Reading a nanobody's interface with bacterial lactoylglutathione lyase

The target, a bacterial lactoylglutathione lyase: MIKGIHHISMKCGMAEELAKVREFYIELLGLKVIREWAEGMMIDTGNGLLEIFTNGDGTHCLGAIRHMALLTDDVDEIAAKVKAAGYEVFIEPNDKVIASNPPYPIRMAFCYGPLGEQVEFFMER

The starting nanobody: QVQLVESGGGLVQAGGSLRLSCAVSGRAVSSFSMGWFRQAPGKEREFVAGINAISGKTYVADSAKGRFTISRDNAKNSVYLQMDSLKPEDTALYYCAANVILGLTLKGFRKGMDYWGQGTQVTVSS

Folding the sequences together gives this model.
Amino acid sequence: MIKGIHHISMKCGMAEELAKVREFYIELLGLKVIREWAEGMMIDTGNGLLEIFTNGDGTHCLGAIRHMALLTDDVDEIAAKVKAAGYEVFIEPNDKVIASNPPYPIRMAFCYGPLGEQVEFFMER
Amino acid sequence: QVQLVESGGGLVQAGGSLRLSCAVSGRAVSSFSMGWFRQAPGKEREFVAGINAISGKTYVADSAKGRFTISRDNAKNSVYLQMDSLKPEDTALYYCAANVILGLTLKGFRKGMDYWGQGTQVTVSS
Repeated sequence: MIKGIHHISMKCGMAEELAKVREFYIELLGLKVIREWAEGMMIDTGNGLLEIFTNGDGTHCLGAIRHMALLTDDVDEIAAKVKAAGYEVFIEPNDKVIASNPPYPIRMAFCYGPLGEQVEFFMER
Repeated sequence: QVQLVESGGGLVQAGGSLRLSCAVSGRAVSSFSMGWFRQAPGKEREFVAGINAISGKTYVADSAKGRFTISRDNAKNSVYLQMDSLKPEDTALYYCAANVILGLTLKGFRKGMDYWGQGTQVTVSS
């Protein structure tokens, strides 16, 4: 029986990239490292882990997995914080209604994370 | 090991042009947001132009807007600064710099860079 998402994984290719990953996810977003080892770490998002390996080749391409969405209670505050740190917010905070049945009202924003990953900040309305 | 090597500096008359080159080695240039900075004698180093790695958006400091153009050539693993309509106040040591943050904004370029070249001197005479 599948129990959920345990983690999503990314790779750093340089020590400087790892430093920016720690700056972004730990210092700016306030997330905690719960596990570290020689080649990586796991950061707790509250409802699953972000795994960071340090043995990447430096290529950062968009694939079929387009982004990850981080649940927050204040999309505007988080978007402003990452923007102030010099990270590009490419979709500013805005309200949307996902046209499901029933409709699913949300507020969201998108930025590029330190490795070029697309990060959504997501709030249910 | 990432290295940045600038070239193309020199002496030029006011109103002239120069093209600076920055050769990147150790990693693909597409792994970085790339910038040009300059430092005149007795002044602090200042941002001149930058190119965002993801979008290819360019940023140019107000003092150089309309005169300087940054570009990137992934095949040659290089970044360029085309400097036109040069003025004596453009005289400075010009540095190439790289930041591993791929989605870097103007504010990000001004906060700091991870790798720096040695600089190339540009001197603009009257």

The site includes the target's helical E16, E17 and K20, its stretch from K83 to E88, and nearby M14, H60 and Y112. The binder reaches it mainly through CDR3, helped by CDR1 and CDR2. Numbering is sequential along each chain, and substitutions are always in the binder. All structures and effects on binding here are computed, not measured. The parent sequence is the best design so far.

L104 in CDR3 only grazes target G86. Would L104→R make binding worse or better? Worse, the prediction says. Arginine lies against G86 and hydrogen-bonds to the target backbone there and at A85, so contacts alone do not explain the decline. The substitution is dropped.

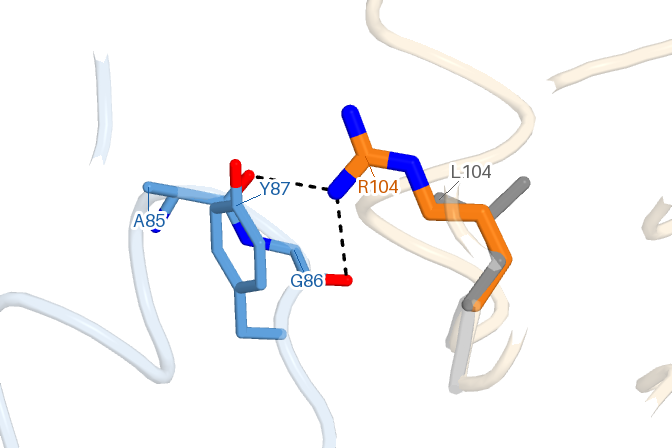
L104→R beside target A85, G86 and Y87, with the old side chain gray, the new one orange and target residues blue. Dashes in these pictures mark polar contacts in a single prediction; a bond that most other predictions lack is treated as absent in the text.

What do L104→I and R110→L do to complex formation, given that the first CDR3 residue skims target G86 and the second has no lasting contact? It is predicted to be favoured, and both enter the parent sequence. Neither new residue adds contacts, but binder K111 gains a salt bridge to target E23 and a hydrogen bond to the A85 backbone. The pair may help by reshaping the loop.

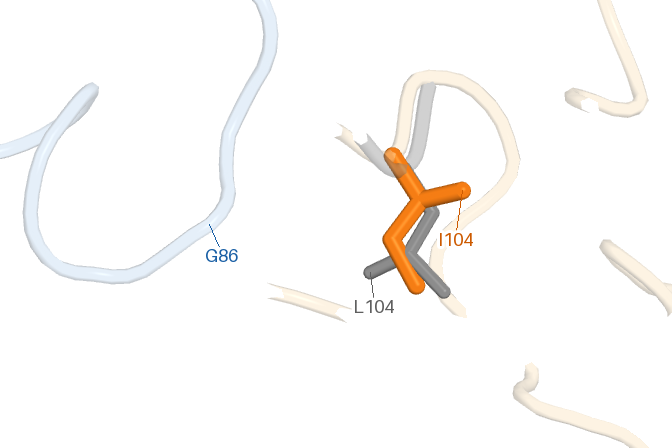
L104→I beside target G86.

I54 in CDR2 rests on target Y112 and G116, while D114 in CDR3 touches target E16 and forms a salt bridge with K20. Weaker or stronger: the binder with I54→V and D114→S? Much weaker in the model, which finds no reliable placement. Losing the charge pair, shortening the hydrophobic side chain, or both could be responsible.

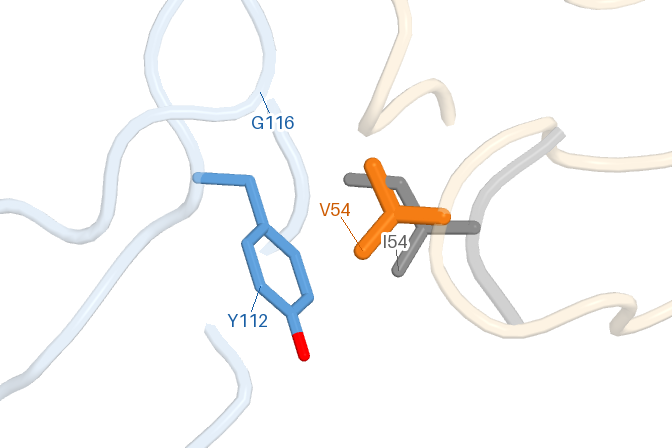
I54→V beside target Y112 and G116.

S31 in CDR1 brushes target G58, and G108 in CDR3 brushes target G86. Would S31→T with G108→L help or hurt? It is predicted to hurt. Threonine remains peripheral and leucine settles on target G86 and Y87. Although contacts form elsewhere too, binder F32 and V100 lose target M14, which may outweigh the gains.

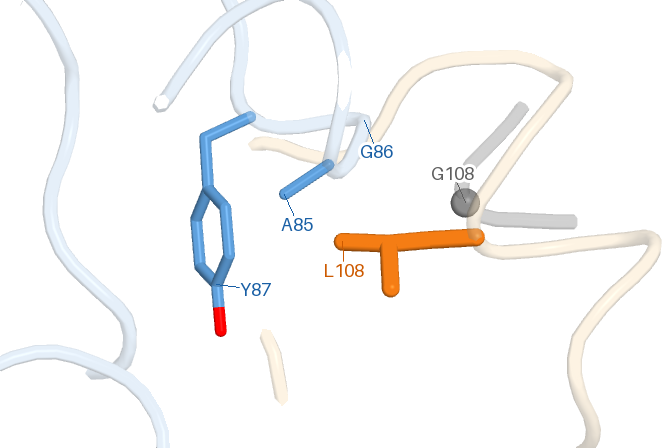
G108→L beside target A85, G86 and Y87.

T105 in CDR3 lies against target G86 and E88, bonding to the G86 backbone through both its own backbone and its hydroxyl. How does T105→Q affect complex formation? It is predicted to be strongly disfavoured. Glutamine keeps the backbone pairing and reaches target Y87 and the K83 backbone, but loses the side-chain bond to G86. A short, branched hydroxyl side chain probably fits this spot better.

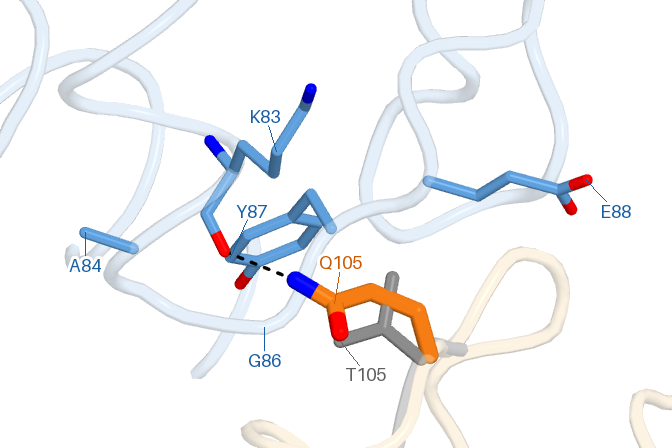
T105→Q beside target K83, G86, Y87 and E88.

In CDR3, K107 leans on target A84 and Y115 touches and hydrogen-bonds to target E16. Weaker or stronger with K107→V and Y115→K? Stronger, by prediction, and both are carried forward. Valine sits on target G86 and lysine forms a salt bridge with E16, although binder K111 loses its recently gained bonds. Charge pairing is a plausible benefit, but the substitutions are not tested separately.

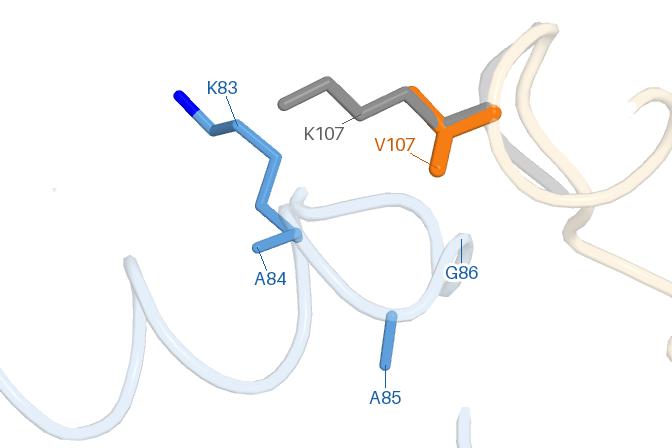
K107→V beside target K83, A84, A85 and G86.

S55 in CDR2 barely reaches target E88, whereas G103 in CDR3 pairs with it backbone to backbone. Would S55→A and G103→D improve binding or impair it? The model says they impair it severely, leaving no trustworthy pose. Aspartate brings bulk where there was no side chain, and a negative charge near E88, so it is the likelier cause.

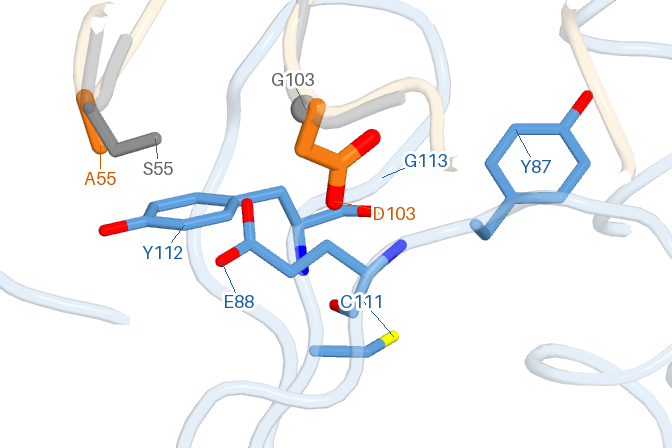
G103→D and S55→A laid onto the parent's pose, near target Y87, E88 and Y112.

L102 in CDR3 nestles against target H60 and G116. What does L102→R do to complex formation? It is predicted to be favoured, and arginine joins the parent sequence. It keeps H60, forms a salt bridge with target E17 and hydrogen-bonds to the backbones of target G58 and L115. Binder V2 also meets target M14. This pocket apparently rewards a long, positively charged hydrogen-bond donor.

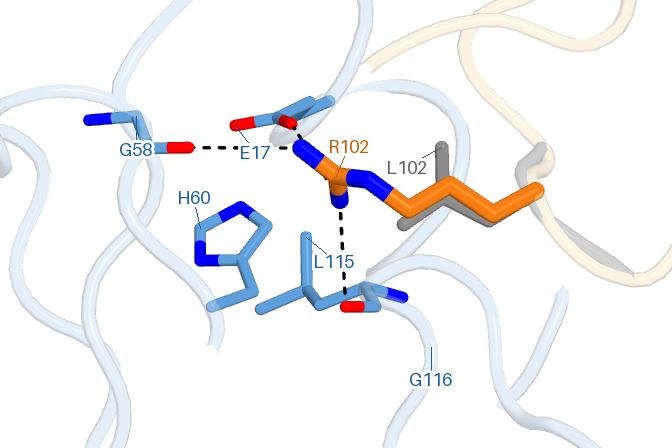
L102→R among target E17, G58, H60, L115 and G116.

F32 in CDR1 covers target M14, and D114 pairs with target K20. Weaker or stronger with F32→N and D114→L? Far weaker, as modelled, with no dependable pose. A hydrophobic contact turns polar and a charged one turns hydrophobic. Both designs replacing D114 lose their pose, suggesting that its salt bridge matters, though neither changes it alone.

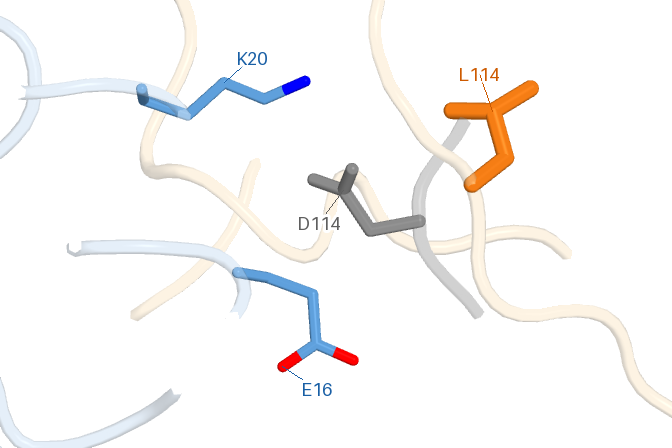
D114→L laid onto the parent's pose, beside target E16 and K20.

Would S31→G, removing a side chain that just skims target G58, make binding worse or better? Neither: the prediction is about the same, and the parent sequence stays. Glycine makes no consistent contact, so serine probably contributes little.

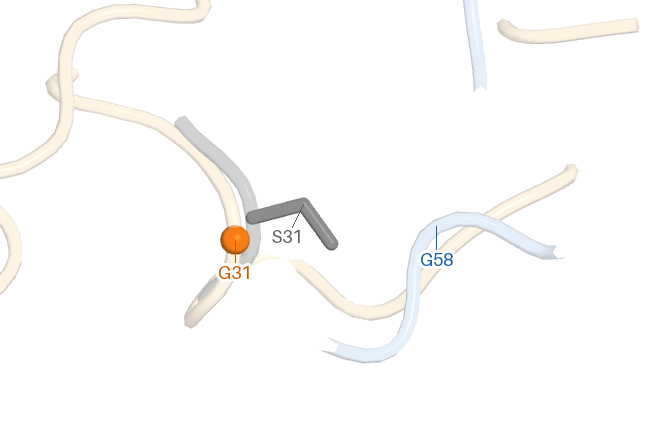
S31→G beside target G58.

G103 and T105 hold the target backbone at E88 and G86. How does the complex fare with G103→N and T105→M? Its formation is predicted to be heavily disfavoured. Asparagine meets target Y112 but loses the E88 bond, while methionine keeps only the backbone half of threonine's bonding to G86. Both probably loosen the loop's grip on this stretch.

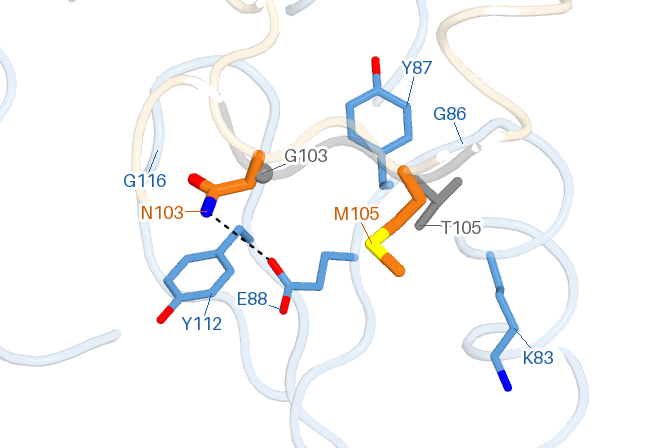
T105→M and G103→N near target G86, E88 and Y112.

I54 now rests only on target Y112, and G103 bonds to target E88. Weaker or stronger with I54→V and G103→L? Much weaker, according to the model. Leucine touches Y112, valine no longer does, and both G103's bond and binder N52's bond to E88 disappear. The new bulk at 103 may push CDR2 away.

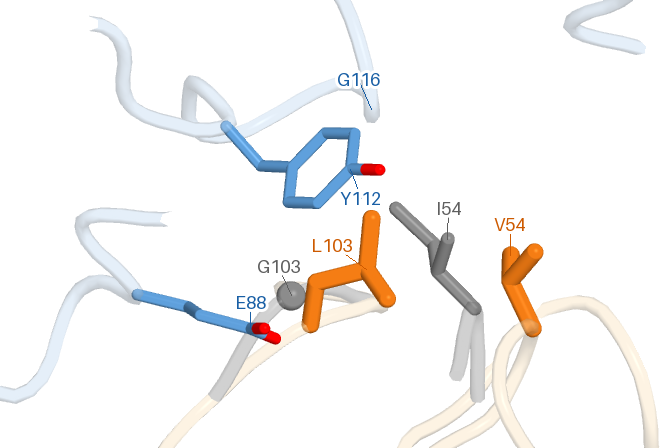
G103→L and I54→V near target E88, Y112 and G116.

F32 touches target M14, while R102 bonds to target E17, G58 and L115. Would F32→V and R102→A make a worse binder or a better one? A far worse one is predicted. Neither smaller residue holds a contact, and binder R27 trades its hold on target G13, M14 and D57 for E17. Two neighbouring anchors seem to go at once.

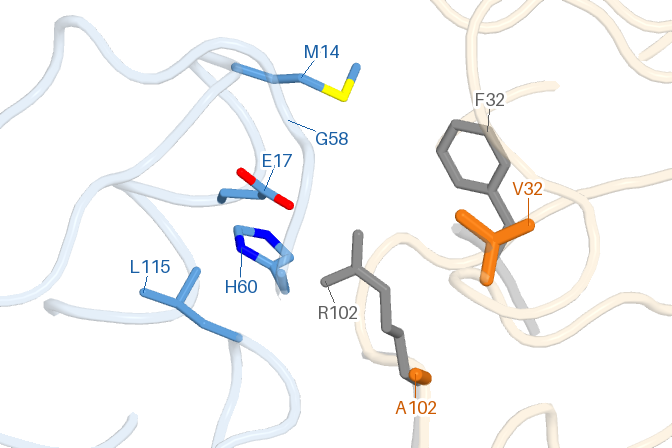
R102→A and F32→V near target M14, E17, G58, H60 and L115.

What happens to complex formation when R102→Q replaces that bonded arginine and G108→Y replaces the glycine skimming target G86? It is predicted to be roughly unaffected, so the parent sequence stands. Glutamine only brushes the pocket, but tyrosine hydrogen-bonds to target K20 and E23 and lies against G86 and Y87. A gain at one position may offset a loss at the other.

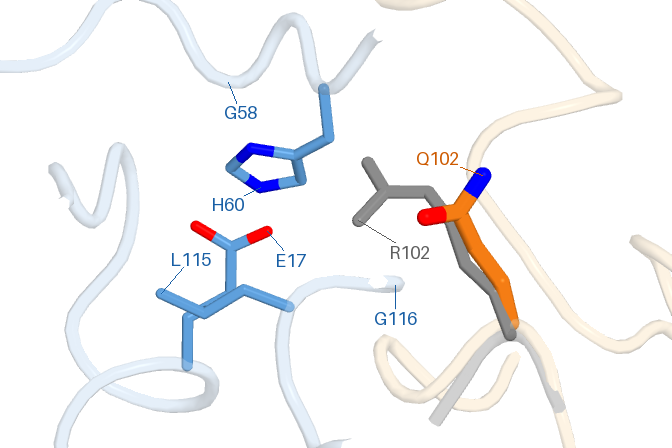
R102→Q among target E17, G58, H60, L115 and G116.

I54 contacts target Y112, and K111 in CDR3 contacts target A85. Weaker or stronger with I54→T and K111→R? The computed binding is far weaker. Yet threonine still touches Y112, and arginine adds a salt bridge to target E23 and a bond to the A85 backbone. The contacts leave this unexplained, though every design that shrinks I54 fares badly.

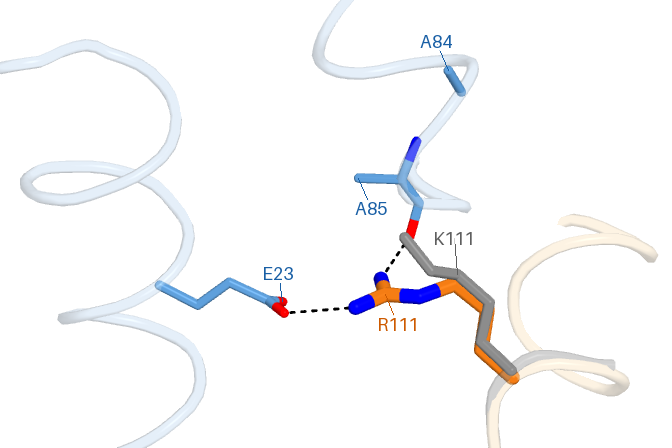
K111→R beside target E23, A84 and A85.

R27 in CDR1 hydrogen-bonds to the target backbone at G13 and D57 and lies on M14, while G108 grazes target G86. Would R27→N and G108→Q help or hurt? They hurt, in the prediction. Glutamine bonds to the target's A85 backbone, but asparagine hardly reaches M14, and binder R102 loses its salt bridge to target E17. Arginine's reach at 27 probably steadies this side of the interface.

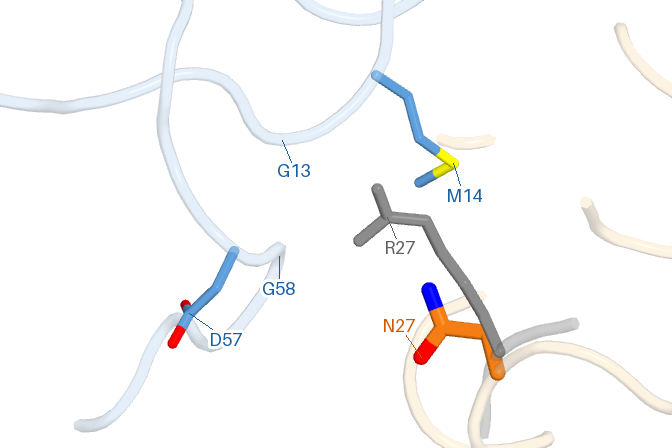
R27→N near target G13, M14, D57 and G58.

How does G103→R, at the glycine paired with target E88, affect complex formation? It is predicted to be sharply disfavoured. Arginine lies on target Y112 without pairing with E88, while binder I54 loses Y112 and N52 loses E88. With acidic, polar, hydrophobic and basic replacements all faring badly, and this one tested alone, the position likely lacks room for bulk.

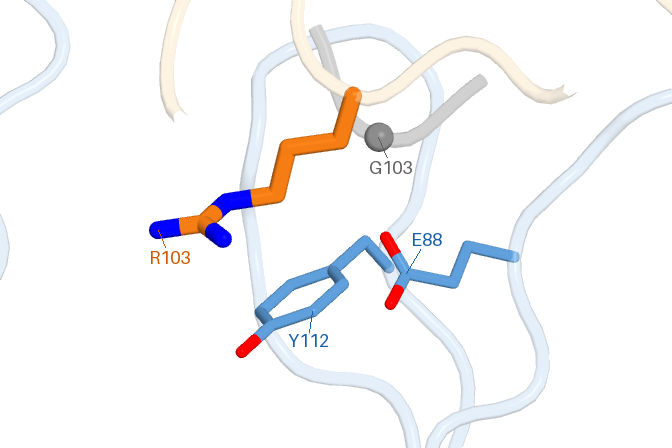
G103→R beside target E88 and Y112.

The best design overall carries L102→R, L104→I, K107→V, R110→L and Y115→K. It is predicted to bind far better than the starting nanobody, with a confidently modelled interface.

Its sequence: QVQLVESGGGLVQAGGSLRLSCAVSGRAVSSFSMGWFRQAPGKEREFVAGINAISGKTYVADSAKGRFTISRDNAKNSVYLQMDSLKPEDTALYYCAANVIRGITLVGFLKGMDKWGQGTQVTVSS

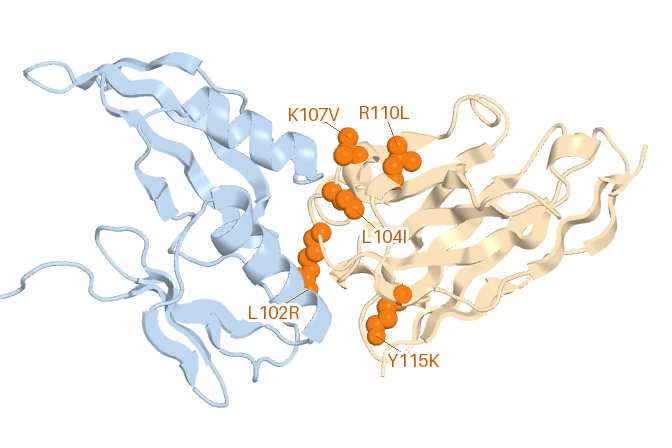
The whole final complex, with the target pale blue, the binder pale orange and side chains that differ from the start as orange spheres.

The predictions favour a CDR3 that lies close along the target backbone at G86 and E88, with glycine at binder position 103 and threonine at 105. They also favour matched charges along the target's helix: binder R102 for target E17 and nearby backbone groups, binder K115 for target E16, and binder D114 for target K20. The evidence for R102 is direct, while that for the other two comes from paired substitutions.

Around this core, the favoured design keeps the long R27 against the target backbone at G13 and D57, hydrophobic F32 and V100 on target M14, I101 on target K20 and Y87, and I54 on target Y112, with binder N52 bonding to target E88. Binder position 31 tolerates losing its side chain. The predictions argue against bulk at 103, longer side chains at 105, arginine at 104 and, less certainly, smaller residues at 27, 32 and 54 or loss of the acid at 114. Added contacts at the rim are no guarantee of better predicted binding, especially when these anchors are disturbed.